# Editing a minibinder against an OmpR/PhoB-type domain

The target is an OmpR/PhoB-type domain-containing protein from an Oscillospiraceae bacterium.

Target sequence: MRVGELLINLTSREVSAGGTRIKLAPREYDLLLFLARNPEQCFTREMLLDMVWGHQFEGGDRTVDTHIKSLREKIRPYNSYITTVWGYGYKFSVHSEN

Starting minibinder: SEAERERRNAERRHHLRTAINFWGEMVPRSIRQIAENKRLLAADPSGERGRAYRKDIASLEKALRKRTRKFRENRAALAAVP

This is the structural model for those sequences.
């Protein structure tokens, strides 16, 4: 699966950013994949917890923020693909124009 | 300004409608998942498999309450937007 400069391997669960292999933690991979499969859709932290961590997970919203921060750092310079929608949540967009 | 306030309110309504739709779809999915797990439990109620089904049902019922609350909260918030 290719999304902009990201190559997301669904079988190996490996990710490359601009041709460079990057190592993602399992939940970071799941979060990236979910967002990339739903481009331009805004998800609140609770929605992401429910969809990515599942209904049995009992952690809080800060878990999402921590994973987003780590994921953005690991996919640099394409960190802008993961956009903060202020006051609402996060979305994935390969178009970073205004 | 009045125009800026209206733009913010329109954006807030958009996000709330999106959340209502999201949680609104999750509620009937949860109900169907619970019903399916209850059927599986009735067919195989004992041992480790029965214990796993009961644990899944309890978790899904907790999730259903949360998802229903989120649906209702977002609807109330939308109604409160000017």
């Amino acid at each position: 699966m290719r999304v902009g400069e990201l190559l997301i391997n669904l079988t190996s669960r490996e990710v490359s950013a601009g041709g460079t292999r990057i190592k993602l933690a399992p939940r970071e991979y799941d979060l990236l994949l979910f967002l990339a499969r739903n481009p331009e859709q805004c998800f609140t932290r609770e929605m992401l917890l429910d969809m990515v961590w599942g209904h049995q997970f009992e952690g809080g919203d800060r878990t999402v923020d921590t994973h987003i921060k780590s994921l953005r750092e690991k996919i640099r310079p394409y960190n802008s693909y993961i956009t903060t929608v202020w006051g609402y949540g996060y979305k994935f967009s390969v178009h970073s124009e205004n | 300004s009045e125009a800026e306030r209206e733009r913010r309110n329109a954006e807030r309504r958009h996000h709330l409608r999106t959340a209502i739709n999201f949680w609104g779809e999750m509620v009937p999915r949860s109900i169907r998942q619970i019903a399916e797990n209850k059927r599986l439990l009735a067919a195989d109620p004992s041992g480790e498999r029965g214990r796993a089904y009961r644990k899944d049902i309890a978790s899904l019922e907790k999730a259903l309450r949360k998802r229903t609350r989120k649906f209702r909260e977002n609807r109330a918030a939308l109604a409160a937007v000017p």

All structures and outcomes here are computed predictions rather than measurements, and real binding may differ.

## Contacts along the two binder helices

The first mutant carries His15→Gln, Ala43→Glu and Asp56→Glu, and is expected to be a stronger binder than the start. On binder helix 1, His15 rests against target Cys42 and Tyr88; glutamine gives up Cys42 but adds a backbone hydrogen bond with Tyr88. On helix 2, the longer Glu56 keeps aspartate's hydrogen bond to target Gln56 and also reaches target His55, which loses contact with binder Ala63. Position 43 stays off the interface. No single edit can take the credit, and all three enter the reference, the best design so far, on which each new mutant is built.

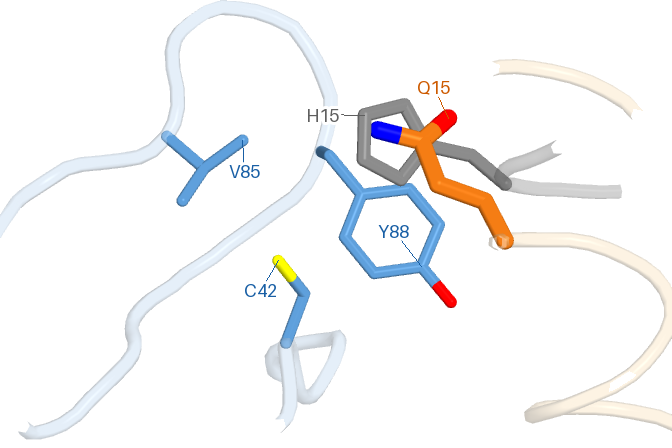
His15→Gln beside target Cys42, Val85 and Tyr88, with the old side chain gray, the new one orange and target residues blue. Here and below, any dashes link polar atoms that lie close in one sampled model; a bond that most other predictions lack is treated as absent in the text.

With Glu56→Ser, Leu60→Ser and Lys62→Tyr, the modelled interaction gets much weaker. Serine seems too short to replace either Glu56's hydrogen bonds or Leu60's packing against target His55. Salt bridges also vanish between binder Lys62 and target Glu58, and between binder Lys66 and target Asp50. Binder Tyr62 and Ala63 now touch His55, and binder Phe22 gains target Phe43, but these additions apparently cannot compensate.

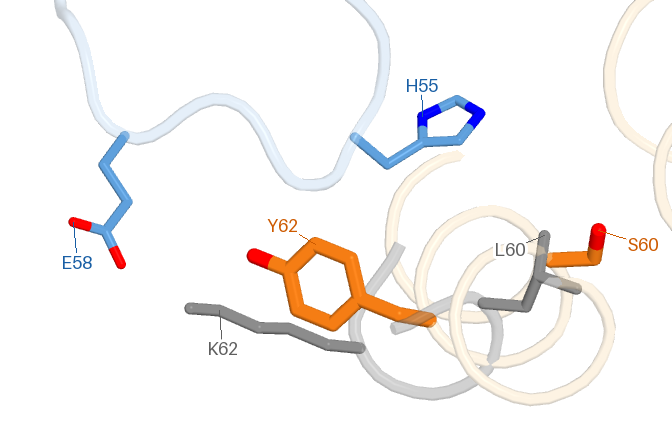
Lys62→Tyr and Leu60→Ser beside target His55 and Glu58.

Combining Phe22→Tyr, Glu56→Tyr and Arg67→Met is expected to give a far weaker binder. In the reference, Phe22 lies against target Met47 and Met51, Glu56 bonds to the target's His55–Gln56 loop, and Arg67 pairs with target Asp50. The mutant cannot be placed reliably on the target, so its contacts offer no explanation.

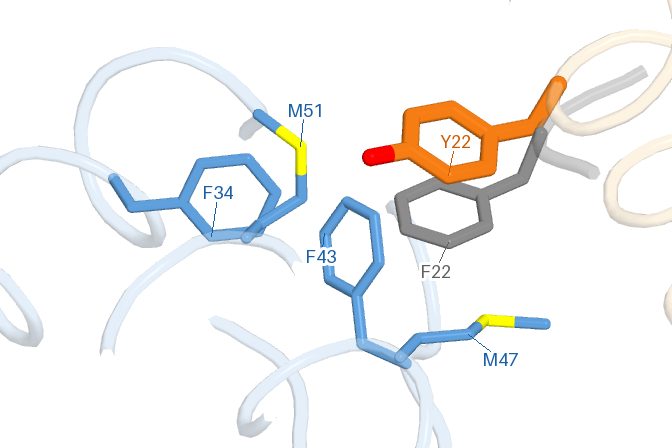
Phe22→Tyr, with the mutant overlaid on the reference pose, near target Phe34, Phe43, Met47 and Met51.

Glu56→Gln, Leu60→Ile and Arg67→Lys together make the modelled interaction much weaker. The original residues hold target His55, Gln56 and Asp50, and again no dependable bound arrangement emerges. Each swap looks conservative, but removing a charge, moving a branch point and replacing a guanidinium group with an amine may add up.

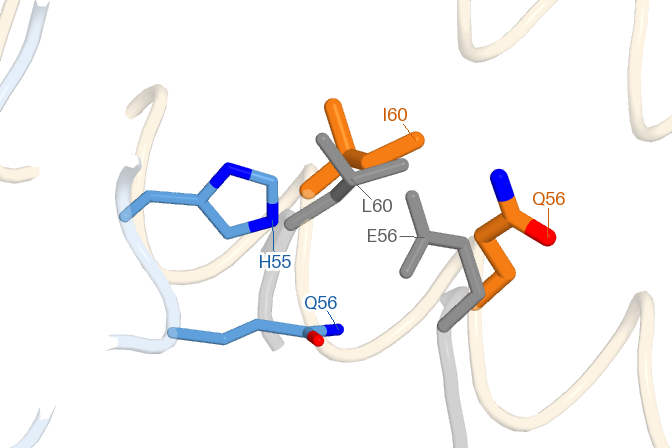
Binder edits Glu56→Gln and Leu60→Ile beside the target's His55 and Gln56.

## Around target Tyr88 and Met51

After Gln15→His, Glu36→Arg and Arg51→Glu, the modelled interaction is about the same, and the reference stays. Neither charge reversal sits at a steady contact. Histidine now keeps both the packing and the backbone hydrogen bond with target Tyr88, so that bond does not require glutamine.

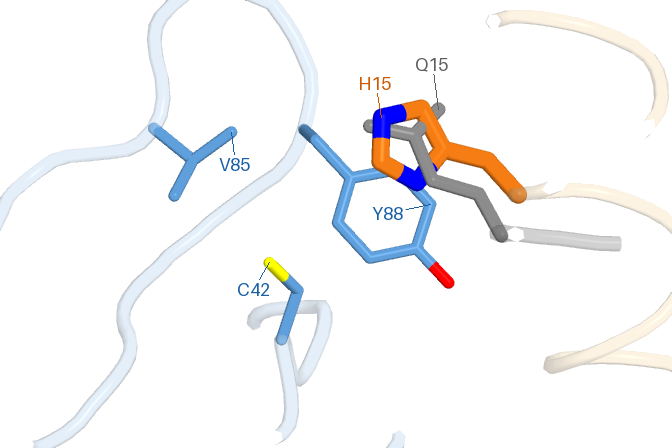
Gln15→His beside target Cys42, Val85 and Tyr88.

The mutant with Gln15→Tyr, Phe22→Trp and Met26→Trp is expected to be a weaker binder. Tyr15 retains the Tyr88 interactions and adds target Cys42 and Val85. Trp22 extends from the target methionines to Phe34 and Phe43, while Trp26 touches target Met51 as methionine did. The added contacts do not explain the decline, though the larger rings may fit with some strain.

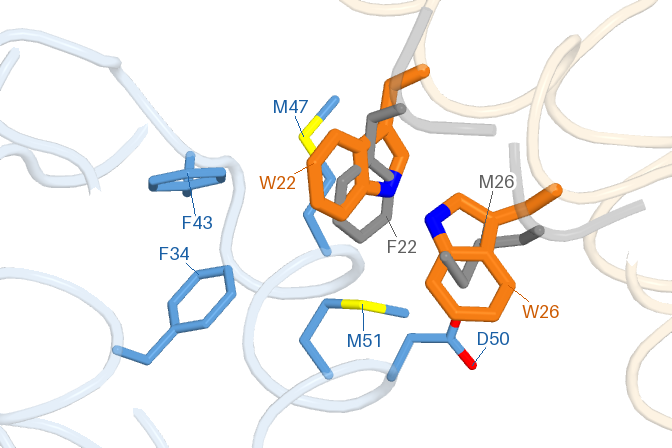
Phe22→Trp and Met26→Trp near target Phe34, Phe43, Met47, Asp50 and Met51.

Next come Met26→Leu, Lys62→Arg and Lys66→Glu, and the modelled interaction gets far weaker. Leu26 preserves the contact with target Met51, and Arg62 the salt bridge to target Glu58. Glu66, however, loses lysine's bridge to target Asp50 and brings a negative charge near an acidic surface. That is the likeliest cause, although the edit is not tested alone.

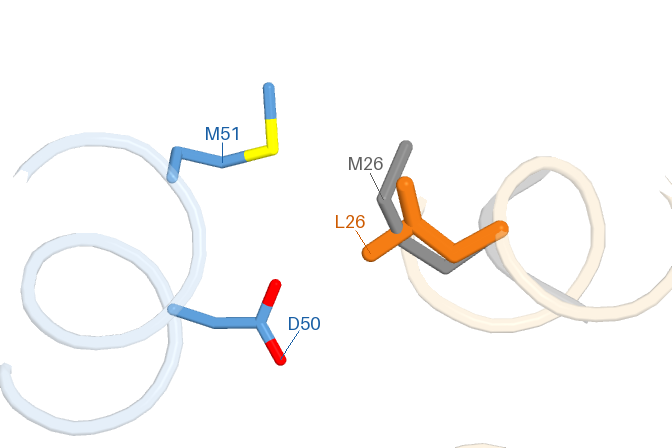
Met26→Leu beside target Asp50 and Met51.

## The binder loop and the margins of helix 1

Asp44→Ser leaves the modelled interaction essentially unchanged and is not kept. This binder loop position makes no lasting contact with the target as either residue, which fits its tolerance of the lost charge.

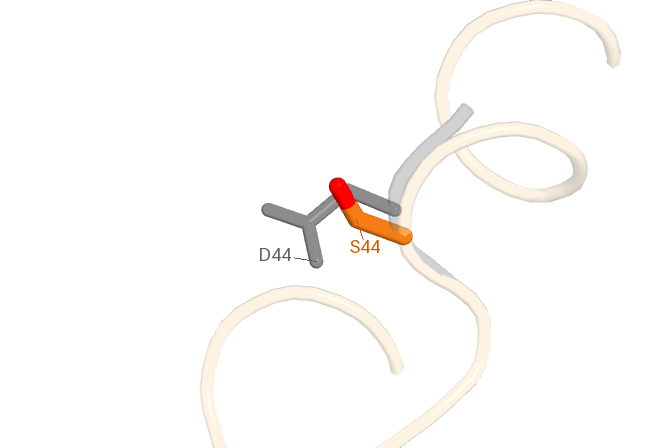
Asp44→Ser, with no target residue near enough to draw.

Glu25→Gln, Pro28→Gly and Gln33→Leu yield what is expected to be a stronger binder, and it becomes the reference. None of these helix 1 positions steadily touches the target before or after, yet contacts on helix 2 shift. Binder Ser59 takes over from Glu56 in hydrogen bonding to target His55, binder Ala63 settles against that ring, and binder Lys62 releases target Glu58. Proline distorts helices, so its removal may change how the two helices sit, but the three edits cannot be separated.

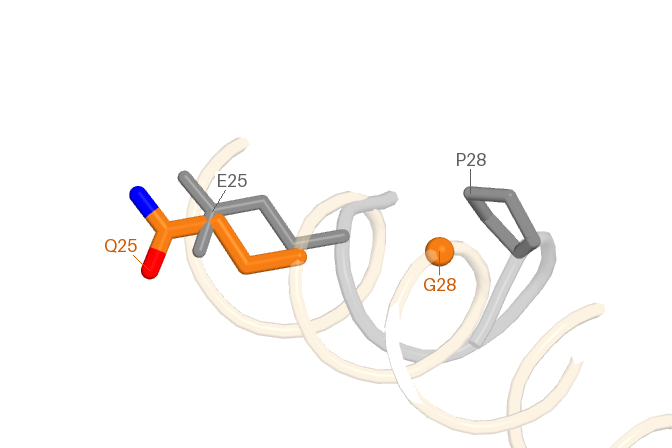
Glu25→Gln and Pro28→Gly, with no target residue within drawing range.

With His14→Ala alone, the modelled interaction gets much stronger, and the edit joins the reference. Neither side chain has a stable target contact, so contacts do not account for the gain. Alanine favors helices and may steady the segment that presents binder Gln15, or its small size may allow a closer approach.

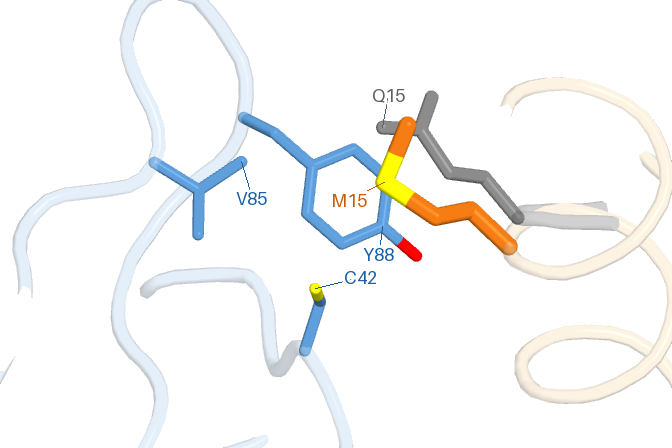
Gln15→Met beside target Cys42, Val85 and Tyr88.

That edit actually follows a separate mutant of the preceding reference, which still has His14. This mutant, carrying Gln15→Met, Arg67→Asn and Lys70→Arg, is expected to be a much weaker binder and is dropped. Met15 touches target Cys42 and Tyr88 without the backbone hydrogen bond, and the short, neutral Asn67 only grazes target Asp50. Arg70 keeps the bridge to target Glu46, so the other two edits are the likelier causes. His14→Ala alone is carried forward.

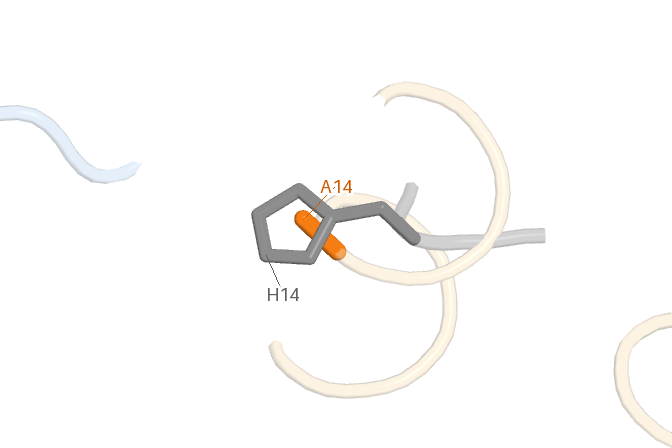
His14→Ala, with no target residue close enough to show.

## The target's hydrophobic patch and neighboring strand

Phe22→Tyr by itself makes the modelled interaction weaker. In the current reference, Phe22 nestles among target Phe34, Phe43, Met47 and Met51. Tyrosine loses Phe43 while hydrogen bonding to target Asp50 and the backbones of both methionines, and binder Ser59 loses its bond to target Gln56. The new bonds may not repay the cost of burying a hydroxyl and repositioning the ring.

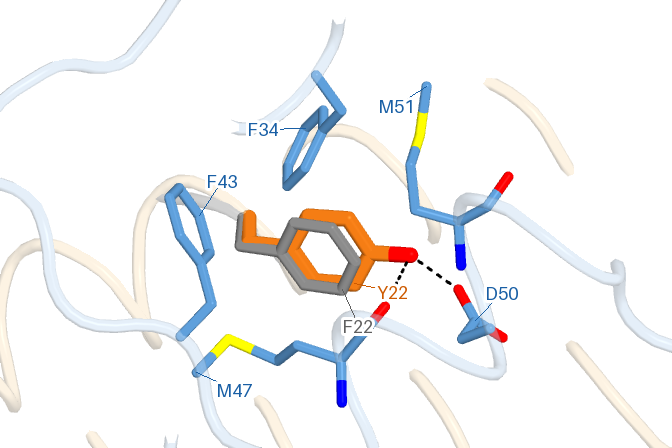
Phe22→Tyr among target Phe34, Phe43, Met47, Asp50 and Met51.

The Gln15→Phe mutant is expected to be a weaker binder. Its ring meets target Thr44, Met47 and Tyr88, but the backbone hydrogen bond disappears and binder Thr18 comes away from target Phe43. Extra nonpolar surface seems a poor trade for those interactions.

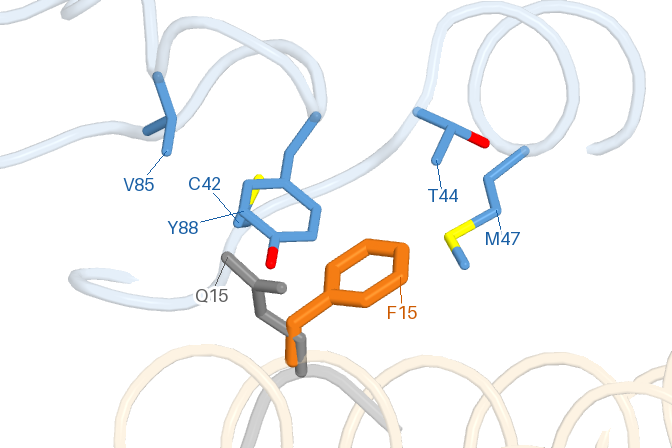
Gln15→Phe near target Cys42, Thr44, Met47, Val85 and Tyr88.

## Target His55 and the acidic helix face

With Leu60→Lys, the modelled interaction gets weaker. Leucine offers target His55 a compact nonpolar surface, whereas the flexible, charged lysine hardly meets it. Binder Glu56 also loses target Gln56, and binder Lys66 loses target Asp50, suggesting that Leu60 helps seat this stretch of helix 2.

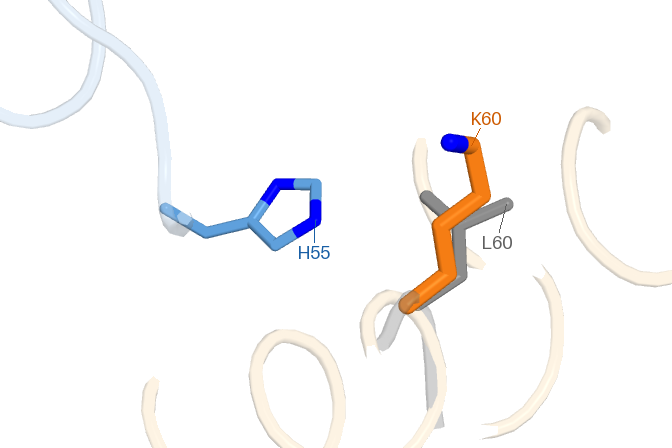
Leu60→Lys beside target His55.

Arg67→Ala is expected to produce a weaker binder. Alanine has neither the reach nor the charge to bridge to target Asp50. Binder Ser59's bond to target Gln56 and binder Lys70's packing against target Glu46 go too, so arginine probably supports neighboring contacts as well as its own.

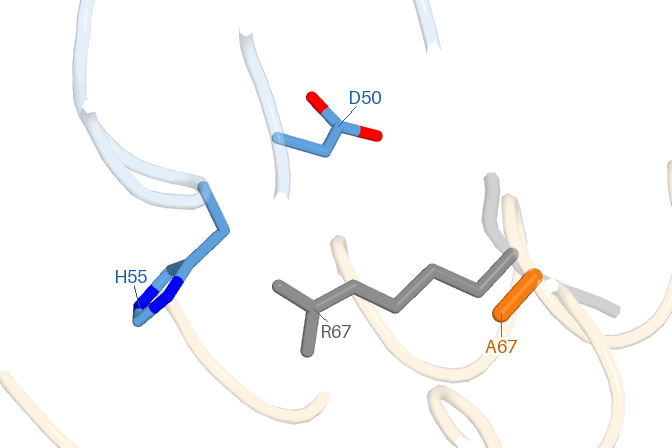
Arg67→Ala near target Asp50 and His55.

When Gln15→Phe is combined with Trp23→Tyr and Gly47→Thr, the modelled interaction gets far weaker. Phe15 again exchanges the Tyr88 hydrogen bond for broader packing. Trp23 spans target Glu46, Met47 and Asp50, but the smaller tyrosine reaches only Met47. Binder Lys66 loses its bridge to Asp50, and binder Lys70 its packing on Glu46. Since the drop exceeds that of Gln15→Phe alone, losing tryptophan probably contributes, although binder Thr47 could disturb its loop without touching the target.

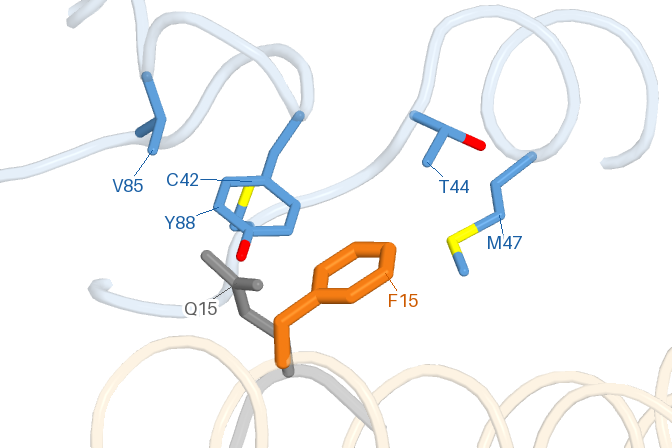
Gln15→Phe in the combined mutant, near target Cys42, Thr44, Met47, Val85 and Tyr88.

## The whole interface

The best design carries His14→Ala, His15→Gln, Glu25→Gln, Pro28→Gly, Gln33→Leu, Ala43→Glu and Asp56→Glu, and is expected to be a much stronger binder than the start.

Final sequence: SEAERERRNAERRAQLRTAINFWGQMVGRSIRLIAENKRLLAEDPSGERGRAYRKEIASLEKALRKRTRKFRENRAALAAVP

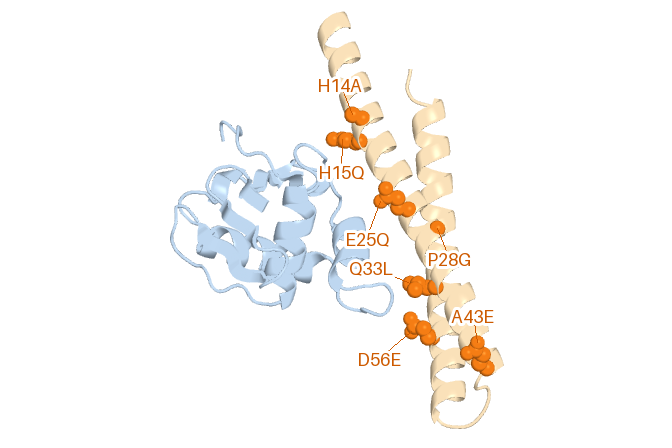
The final complex, with the target pale blue, the binder pale orange and side chains that differ from the start as orange spheres.

On binder helix 1, the predictions favor phenylalanine at 22 in the target's patch of Phe34, Phe43, Met47 and Met51, flanked by binder Thr18 and the broad ring of Trp23. Position 15 suits glutamine or histidine, with a backbone hydrogen bond to target Tyr88. Alanine is favored over histidine at 14, despite making no steady contact.

On helix 2, they favor nonpolar Leu60 and Ala63 against target His55, with polar Glu56 and Ser59 bonding to the same target loop. Positive side chains at 66, 67 and 70 complement target Glu46 and Asp50.

The predictions argue against removing or reversing those positive charges, placing lysine at 60, adding a hydroxyl at 22, putting phenylalanine at 15 and, less certainly, shrinking Trp23. They favor preserving the existing fit over adding larger rings simply to touch more of the target.